A nanobody against an ArsR-type helix-turn-helix protein, swap by swap

The target, an HTH arsR-type domain-containing protein from Halobacteriales: MSKSGYTRWNCSDPLTHETRASIYEFVERSPGAYLSEICSAVDVTLTTTRYHLDVLEDESRVTRVNVRGKRRYYPGYDDEVHLIAALDDEGTASVLATLAELDEASGGQLADELDRDASTISHHLARLERVGLVERERDGRRVVNRVDPDTRERIEDVSSS

The starting binder, a nanobody (VHH): EVQLVESGGGLVQPGGSLRLSCAASDYTLSKSRNGWYRQAPGKGREFVAAIFLLNFALYADSVKGRFTISRDNSKNTVYLQMNSLRAEDTAVYYCAAIGQQRPPKFYWGQGTQVTVSS

Folding the sequences together gives this model.
Amino acid sequence: MSKSGYTRWNCSDPLTHETRASIYEFVERSPGAYLSEICSAVDVTLTTTRYHLDVLEDESRVTRVNVRGKRRYYPGYDDEVHLIAALDDEGTASVLATLAELDEASGGQLADELDRDASTISHHLARLERVGLVERERDGRRVVNRVDPDTRERIEDVSSS
Amino acid sequence: EVQLVESGGGLVQPGGSLRLSCAASDYTLSKSRNGWYRQAPGKGREFVAAIFLLNFALYADSVKGRFTISRDNSKNTVYLQMNSLRAEDTAVYYCAAIGQQRPPKFYWGQGTQVTVSS
């Protein structure tokens, strides 16, 4: 703990330093962890866990992201966190993969291709559009979806396999 | 039983290169995120690199530009290409496969030693 890094905690307490390090290591090992998972893993109170996560977030060591209405914690790489969160969820990852292969598709085409409910696909597409990973365009009477060009570049190179 | 087997570690001079491999059995790596972590003597285990679905990759700041994670789905193997190695890269390197269940299930390899010394 540096002298400028002191918090309201007594920084001479080795257990406090070990606790924050353990929380950080768990988040690094398990990107996208929920608060309850972190609590259980490091065996400390909810209040203590939240405090240390706030410190880590202030230091840009972790980032908090809302996914399906729940807060998830990722190692601090803000620019890529929405892509990471989408790739950590099988539903949204499948939509991105299918769109990358088809170049563009309607929600109905995606539902058919993935053998999933149309409403589920619609919710995934809305989330992906909101964070800039998918673009929607009206083509006459229907809406077509495609992966954002910058996002496509970042995933397309690895899909050559 | 899920097993991860690392190989490719060794002794190398600063500036040298090594390629680590992690072969999985009873687990399909392409359906999960995979990662490399390392633990230097007297330190905690730290994140090195991860590869996600669609083979998107992330790196710790300390290794960006020098290390490359990749995955060969036909061999069910994840790799870490380490270039421009430095003394501070000396550590035991661990492969991990991380399932998408909640809570996530981690599968760890046994580790492979990398030593960078002149």

The site centered on a helical stretch of the target where hydrophobic Leu83, Ile84, Leu87, Ala93 and Ala97 lay among acidic Glu80, Asp88, Asp89 and Glu90. It also took in helical Ile155 and Val158 and, from earlier in the chain, Arg29, Pro31, Tyr34, Arg68 and Lys70. Numbering is sequential along each chain and follows no antibody scheme.

Every structure and outcome here was computed, so the effects on binding are plausible guesses and none was measured. Each round tested a variant of the incumbent, the best design up to that point. The starting binder could not be placed on the target with confidence.

Round 1 tried F52L, trading an aromatic ring in the binder's CDR2 for a smaller aliphatic side chain. Phe52 had no known partners. In the model, the swap made the binder less sticky toward the target. The variant had no reliable placement either, so contacts could not explain the loss.

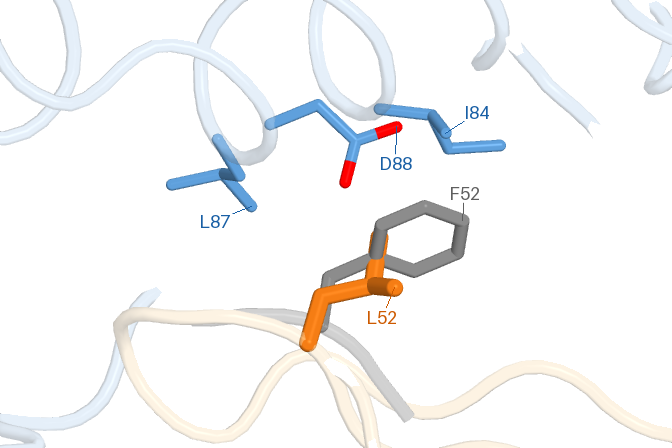
F52L near target Ile84, Leu87 and Asp88, with the old side chain gray, the new one orange and the target's residues blue. Each close-up shows one of several predicted models, with close polar atoms joined by dashes; a bond that most other predictions lack is treated as absent in the text.

Round 2 tried F56N, putting a small polar amide in place of another CDR2 phenylalanine whose partners were unknown. Of the two designs, the better predicted binder was the incumbent. The pose stayed uncertain, though the loss of hydrophobic surface may have mattered.

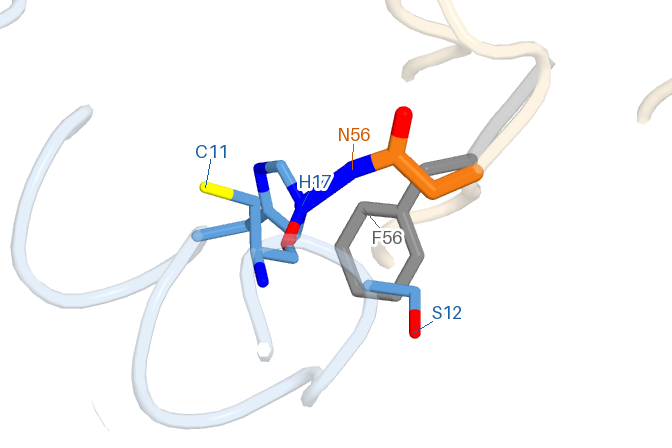
F56N near target Cys11, Ser12 and His17, with the old binder laid onto the new pose.

Round 3 brought the same amide to the still unplaced Phe52. Carrying F52N, the binder was predicted to be weaker than the incumbent. Again no dependable pose emerged, leaving only a hint that this background preferred the ring to either replacement.

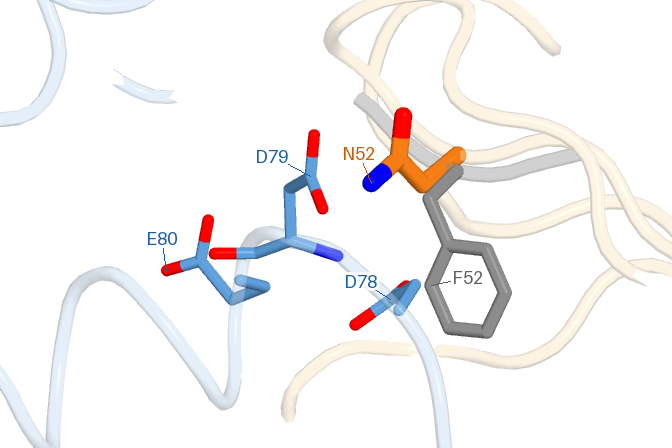
F52N near target Asp78, Asp79 and Glu80, with the old binder laid onto the new pose.

Round 4 moved to CDR3 with F106T, replacing a ring of unknown contacts with a small hydroxyl-bearing side chain. The swap was predicted to favor complex formation and was kept. The binder now had a definable pose, yet Thr106 had no lasting contact with the target. The benefit was perhaps indirect, through the shape of the loop.

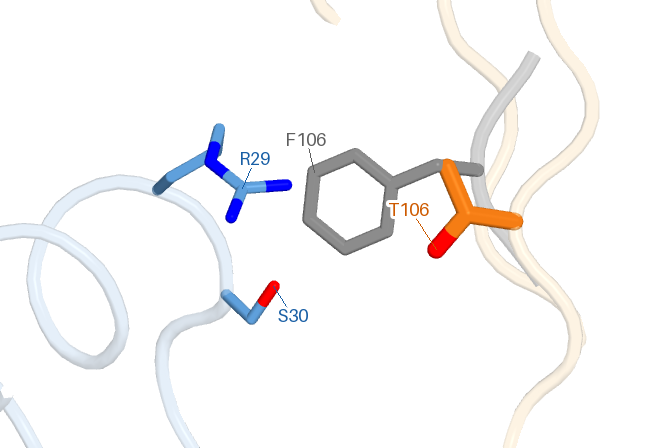
F106T near target Arg29 and Ser30.

Round 5 tried L53Y in CDR2, where Leu53 only grazed the target's Leu87 and Ala93. The swap left the modelled binder about as sticky as before, and the incumbent stayed. Tyr53 rested against Ala93. Elsewhere, the binder's Phe56 met target Arg154 while its Pro104 left target Glu37, so gains and losses may have cancelled.

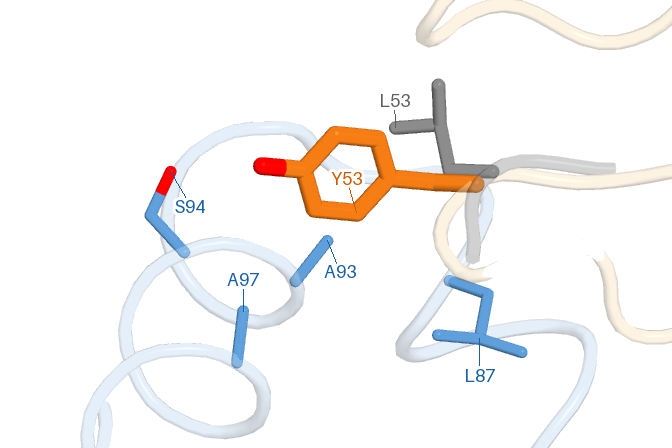
L53Y near target Leu87, Ala93, Ser94 and Ala97.

Round 6 tried R33Y in CDR1. Arg33 formed a salt bridge with the target's Asp88 and a hydrogen bond to the backbone of Pro31, but also lay near the like charge of Arg72. Between incumbent and variant, the prediction preferred the incumbent. The variant lost its defined pose, suggesting that the arginine's polar bonds helped anchor this version of the binder.

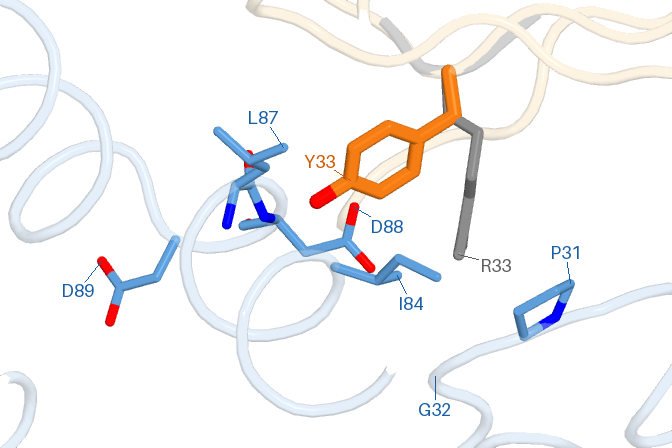
R33Y near target Pro31, Gly32, Ile84, Leu87, Asp88 and Asp89, with the variant laid onto the earlier pose.

Round 7 tried R33L, exchanging the same salt-bridging arginine for a hydrocarbon side chain. With this swap, the binder was expected to be weaker than the incumbent. Its placement again became uncertain. Like tyrosine, leucine removed the repulsion from target Arg72, but apparently that did not repay the lost bonds in this background.

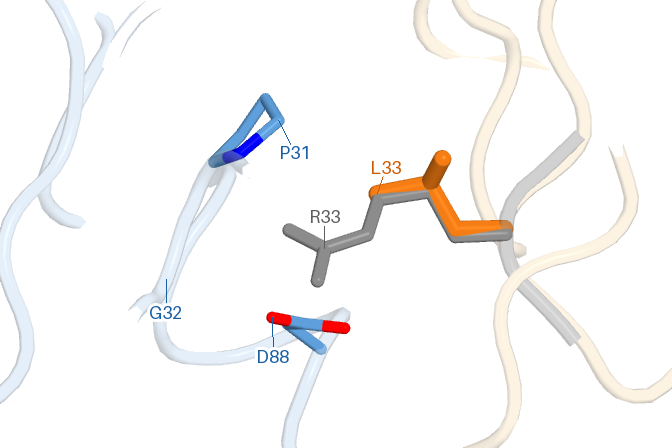
R33L near target Pro31, Gly32 and Asp88.

Round 8 tried N55D, adding a negative charge at a CDR2 position with no consistent target contact. The swap was computed to disfavor complex formation, and the pose became unreliable. Contacts offered no explanation, although an extra acid might have been unwelcome near so acidic a site.

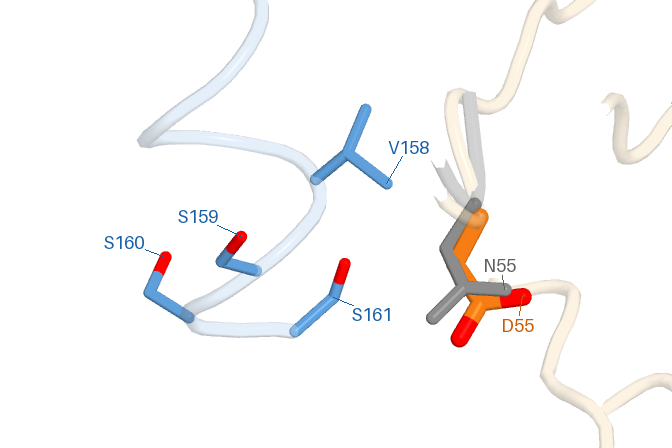
N55D near target Val158, Ser159, Ser160 and Ser161.

Round 9 tried L58Y in CDR2, where Leu58 lay against the target's Ile84. The swap made the modelled binder stickier and was carried forward. Tyr58 kept Ile84, reached target Tyr77 and Glu80, and hydrogen-bonded to Asp78. A ring with a polar tip plausibly suited this border between hydrophobic and acidic surface. The binder's Leu53 also settled onto target Leu87 and Ala93. In CDR3, Arg102 and Pro104 let go of target Glu37, and Arg102 no longer sat close to target Arg72.

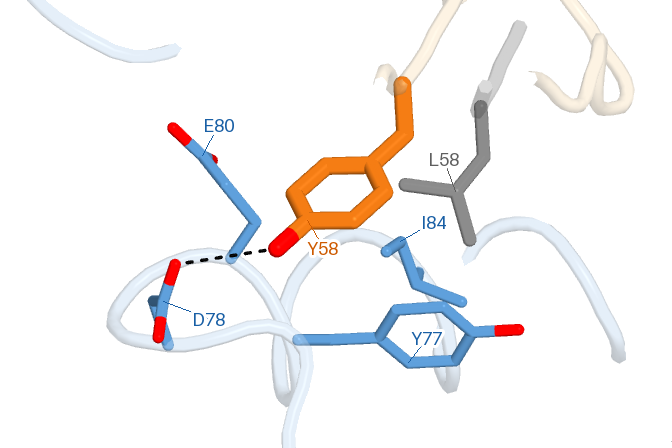
L58Y near target Tyr77, Asp78, Glu80 and Ile84.

Round 10 revisited L53Y, with Leu53 now seated on the target's Leu87 and Ala93. Of the pair, the incumbent was the better predicted binder. Tyr53 held only Ala93, so in this setting the swap seemed to give up a useful hydrophobic contact for nothing in return.

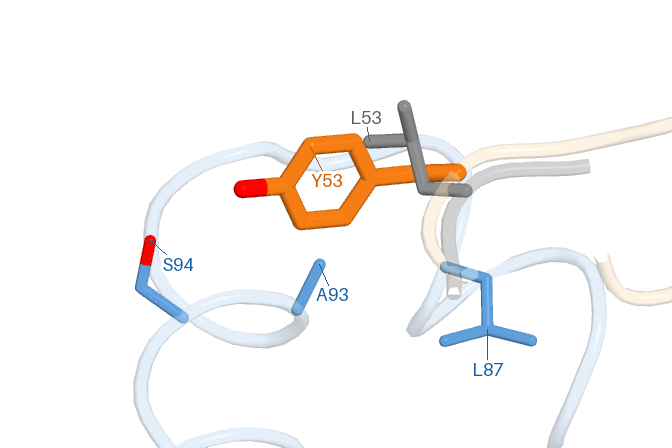
L53Y near target Leu87, Ala93 and Ser94.

Round 11 combined F52L+L53Y+R102D. Phe52 lay on the target's Ile84 and Leu87, Leu53 lay on Leu87 and Ala93, and Arg102 in CDR3 had no stable partner. Carrying these swaps, the binder was predicted to be stronger, and it became the incumbent. Leu52 kept the old partners and added Asp88. Tyr53 spread across Asp88, Asp89, Glu90 and Ala93, and its backbone hydrogen-bonded to that of Leu87. Asp102 merely brushed target Tyr34 and Arg68.

The framework joined in too: the binder's Glu46 leaned on target Arg29, while Phe47 made a backbone hydrogen bond with Arg29 and covered Pro31. Packing was lost between the binder's Arg33, Asn55 and Tyr58 and the target's Pro31, Val158 and Glu80, respectively. F52L and L53Y had each been unhelpful alone, so perhaps the smaller residue at 52 let the tyrosine settle, or the charge reversal shifted the pose. This round could not apportion the credit.

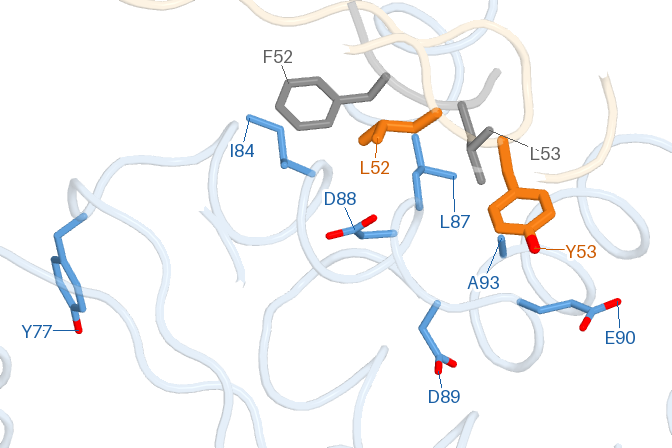
L53Y+F52L near target Tyr77, Ile84, Leu87, Asp88, Asp89, Glu90 and Ala93.

Round 12 tried the reversion Y53L, removing the ring that spanned the target's Asp88 to Ala93 at a position backbone-bonded to Leu87. The swap was predicted to work against complex formation. Leu53 retained only Glu90 and Ala93, and a new hydrogen bond from the binder's Gln100 to the backbone of target Asp88 evidently did not compensate. Tyrosine thus earned its place in this background, probably through broader coverage, though it had not done so earlier.

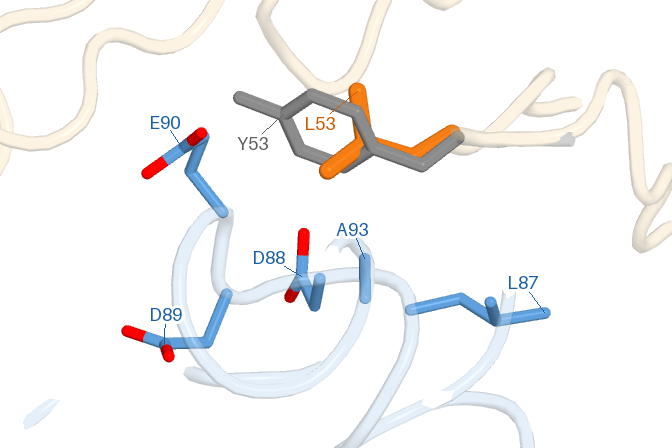
Y53L near target Leu87, Asp88, Asp89, Glu90 and Ala93.

Round 13 tried Y53R, placing a positive charge where the same ring lay across the target's acidic residues. The swap made the binder far less sticky in the model. Arg53 hydrogen-bonded to the backbone of Leu87 and Asp88 and rested on Glu90, but formed no salt bridge and missed Asp89 and Ala93. The binder's Asp102 gained a salt bridge with target Lys70, while its Arg33 lost packing on Asp88. Here, a broad ring apparently mattered more than a complementary charge.

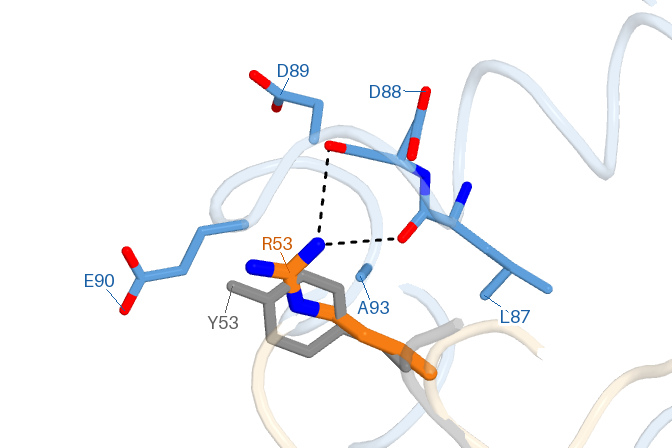
Y53R near target Leu87, Asp88, Asp89, Glu90 and Ala93.

Round 14 tried F56R, with Phe56 now nestled among the target's Leu83, Leu87 and Val158. The incumbent was by far the better predicted binder of the two. The variant could not be placed reliably. Burying a charge against hydrocarbon is costly, and together with F56N this suggested that the position needed a nonpolar side chain.

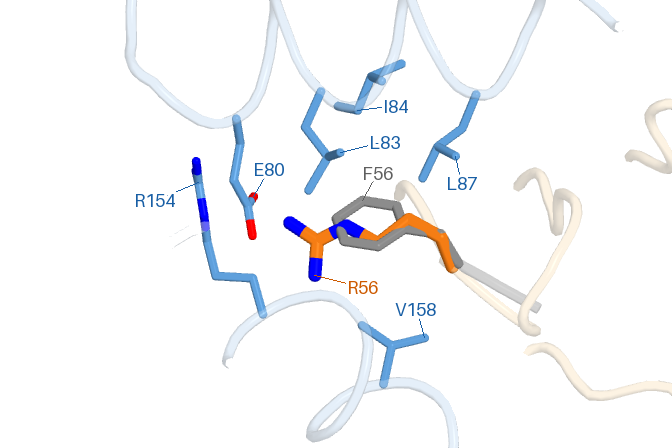
F56R near target Glu80, Leu83, Ile84, Leu87, Arg154 and Val158, with the variant laid onto the earlier pose.

Round 15 tried R33V. Arg33 packed against and salt-bridged the target's Asp88, still close to the like charge of Arg72. With valine there, the binder was expected to be stronger than the incumbent, and the swap was kept. Val33 preserved the packing on Asp88 without the repulsion, and the binder's Gln100 gained a hydrogen bond to target Arg68. Tyrosine and leucine had cost predicted binding here earlier. Either the fuller interface had made the salt bridge dispensable or compact valine simply fitted better; these rounds could not tell which.

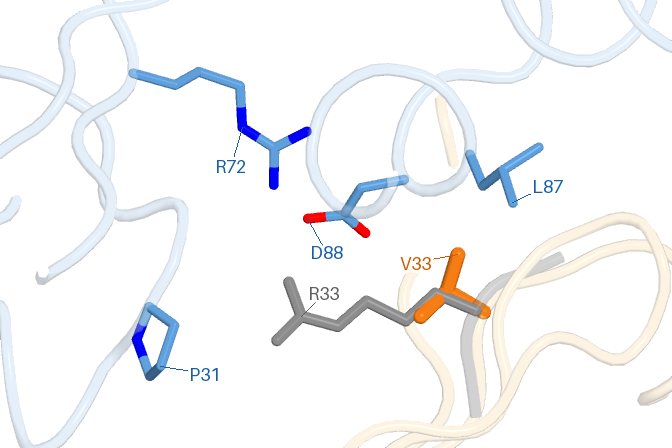
R33V near target Pro31, Arg72, Leu87 and Asp88.

That variant was the best overall. It carried R33V+F52L+L53Y+L58Y+R102D+F106T, had a confidently modelled interface and was predicted to bind far better than the start.

Its sequence: EVQLVESGGGLVQPGGSLRLSCAASDYTLSKSVNGWYRQAPGKGREFVAAILYLNFAYYADSVKGRFTISRDNSKNTVYLQMNSLRAEDTAVYYCAAIGQQDPPKTYWGQGTQVTVSS

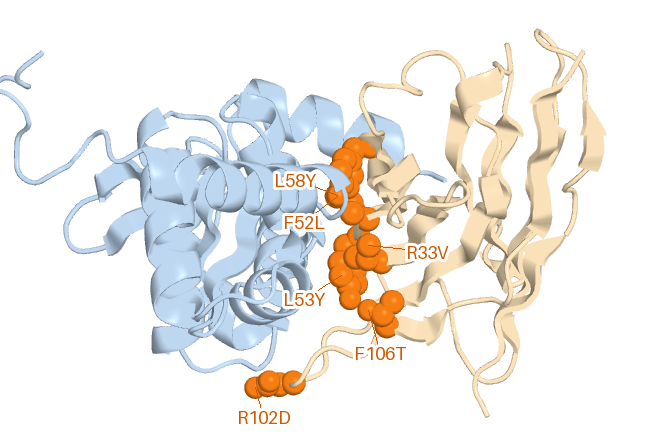
The whole final complex, with the target pale blue, the binder pale orange and the side chains that differ from the start as orange spheres.

The predictions favored a binder that covered the target's hydrophobic patch around Leu87 with CDR2. Phe56 sat on Leu83, Leu87 and Val158, Leu52 on Ile84, Leu87 and Asp88, and the untested Leu54 on Leu87, Ala97 and Ile155. Tyrosines suited the edges: at 58, finally against target Pro31 and Ile84, and at 53, across Leu87 to Ala93, though the latter helped only once Leu52 and Asp102 were present. Small, neutral Val33 sufficed beside target Asp88 in the mature interface.

Around that core, the modelled binder used Glu46 and Phe47 on target Arg29 and Pro31, Gln100 to hydrogen-bond with Arg68 and the Asp88 backbone, and Pro104 on Tyr34. Asp102 paired with Lys70, although its swap was never tested alone. Threonine was preferred to phenylalanine at 106 without any steady contact.

The predictions argued against polar or charged residues at binder position 56, arginine at 53 and, in the early backgrounds tested, asparagine at 52, aspartate at 55 and leucine or tyrosine at 33. Above all, they favored close nonpolar packing over simply matching the target's acids with positive charge, with each choice depending on the rest of the interface.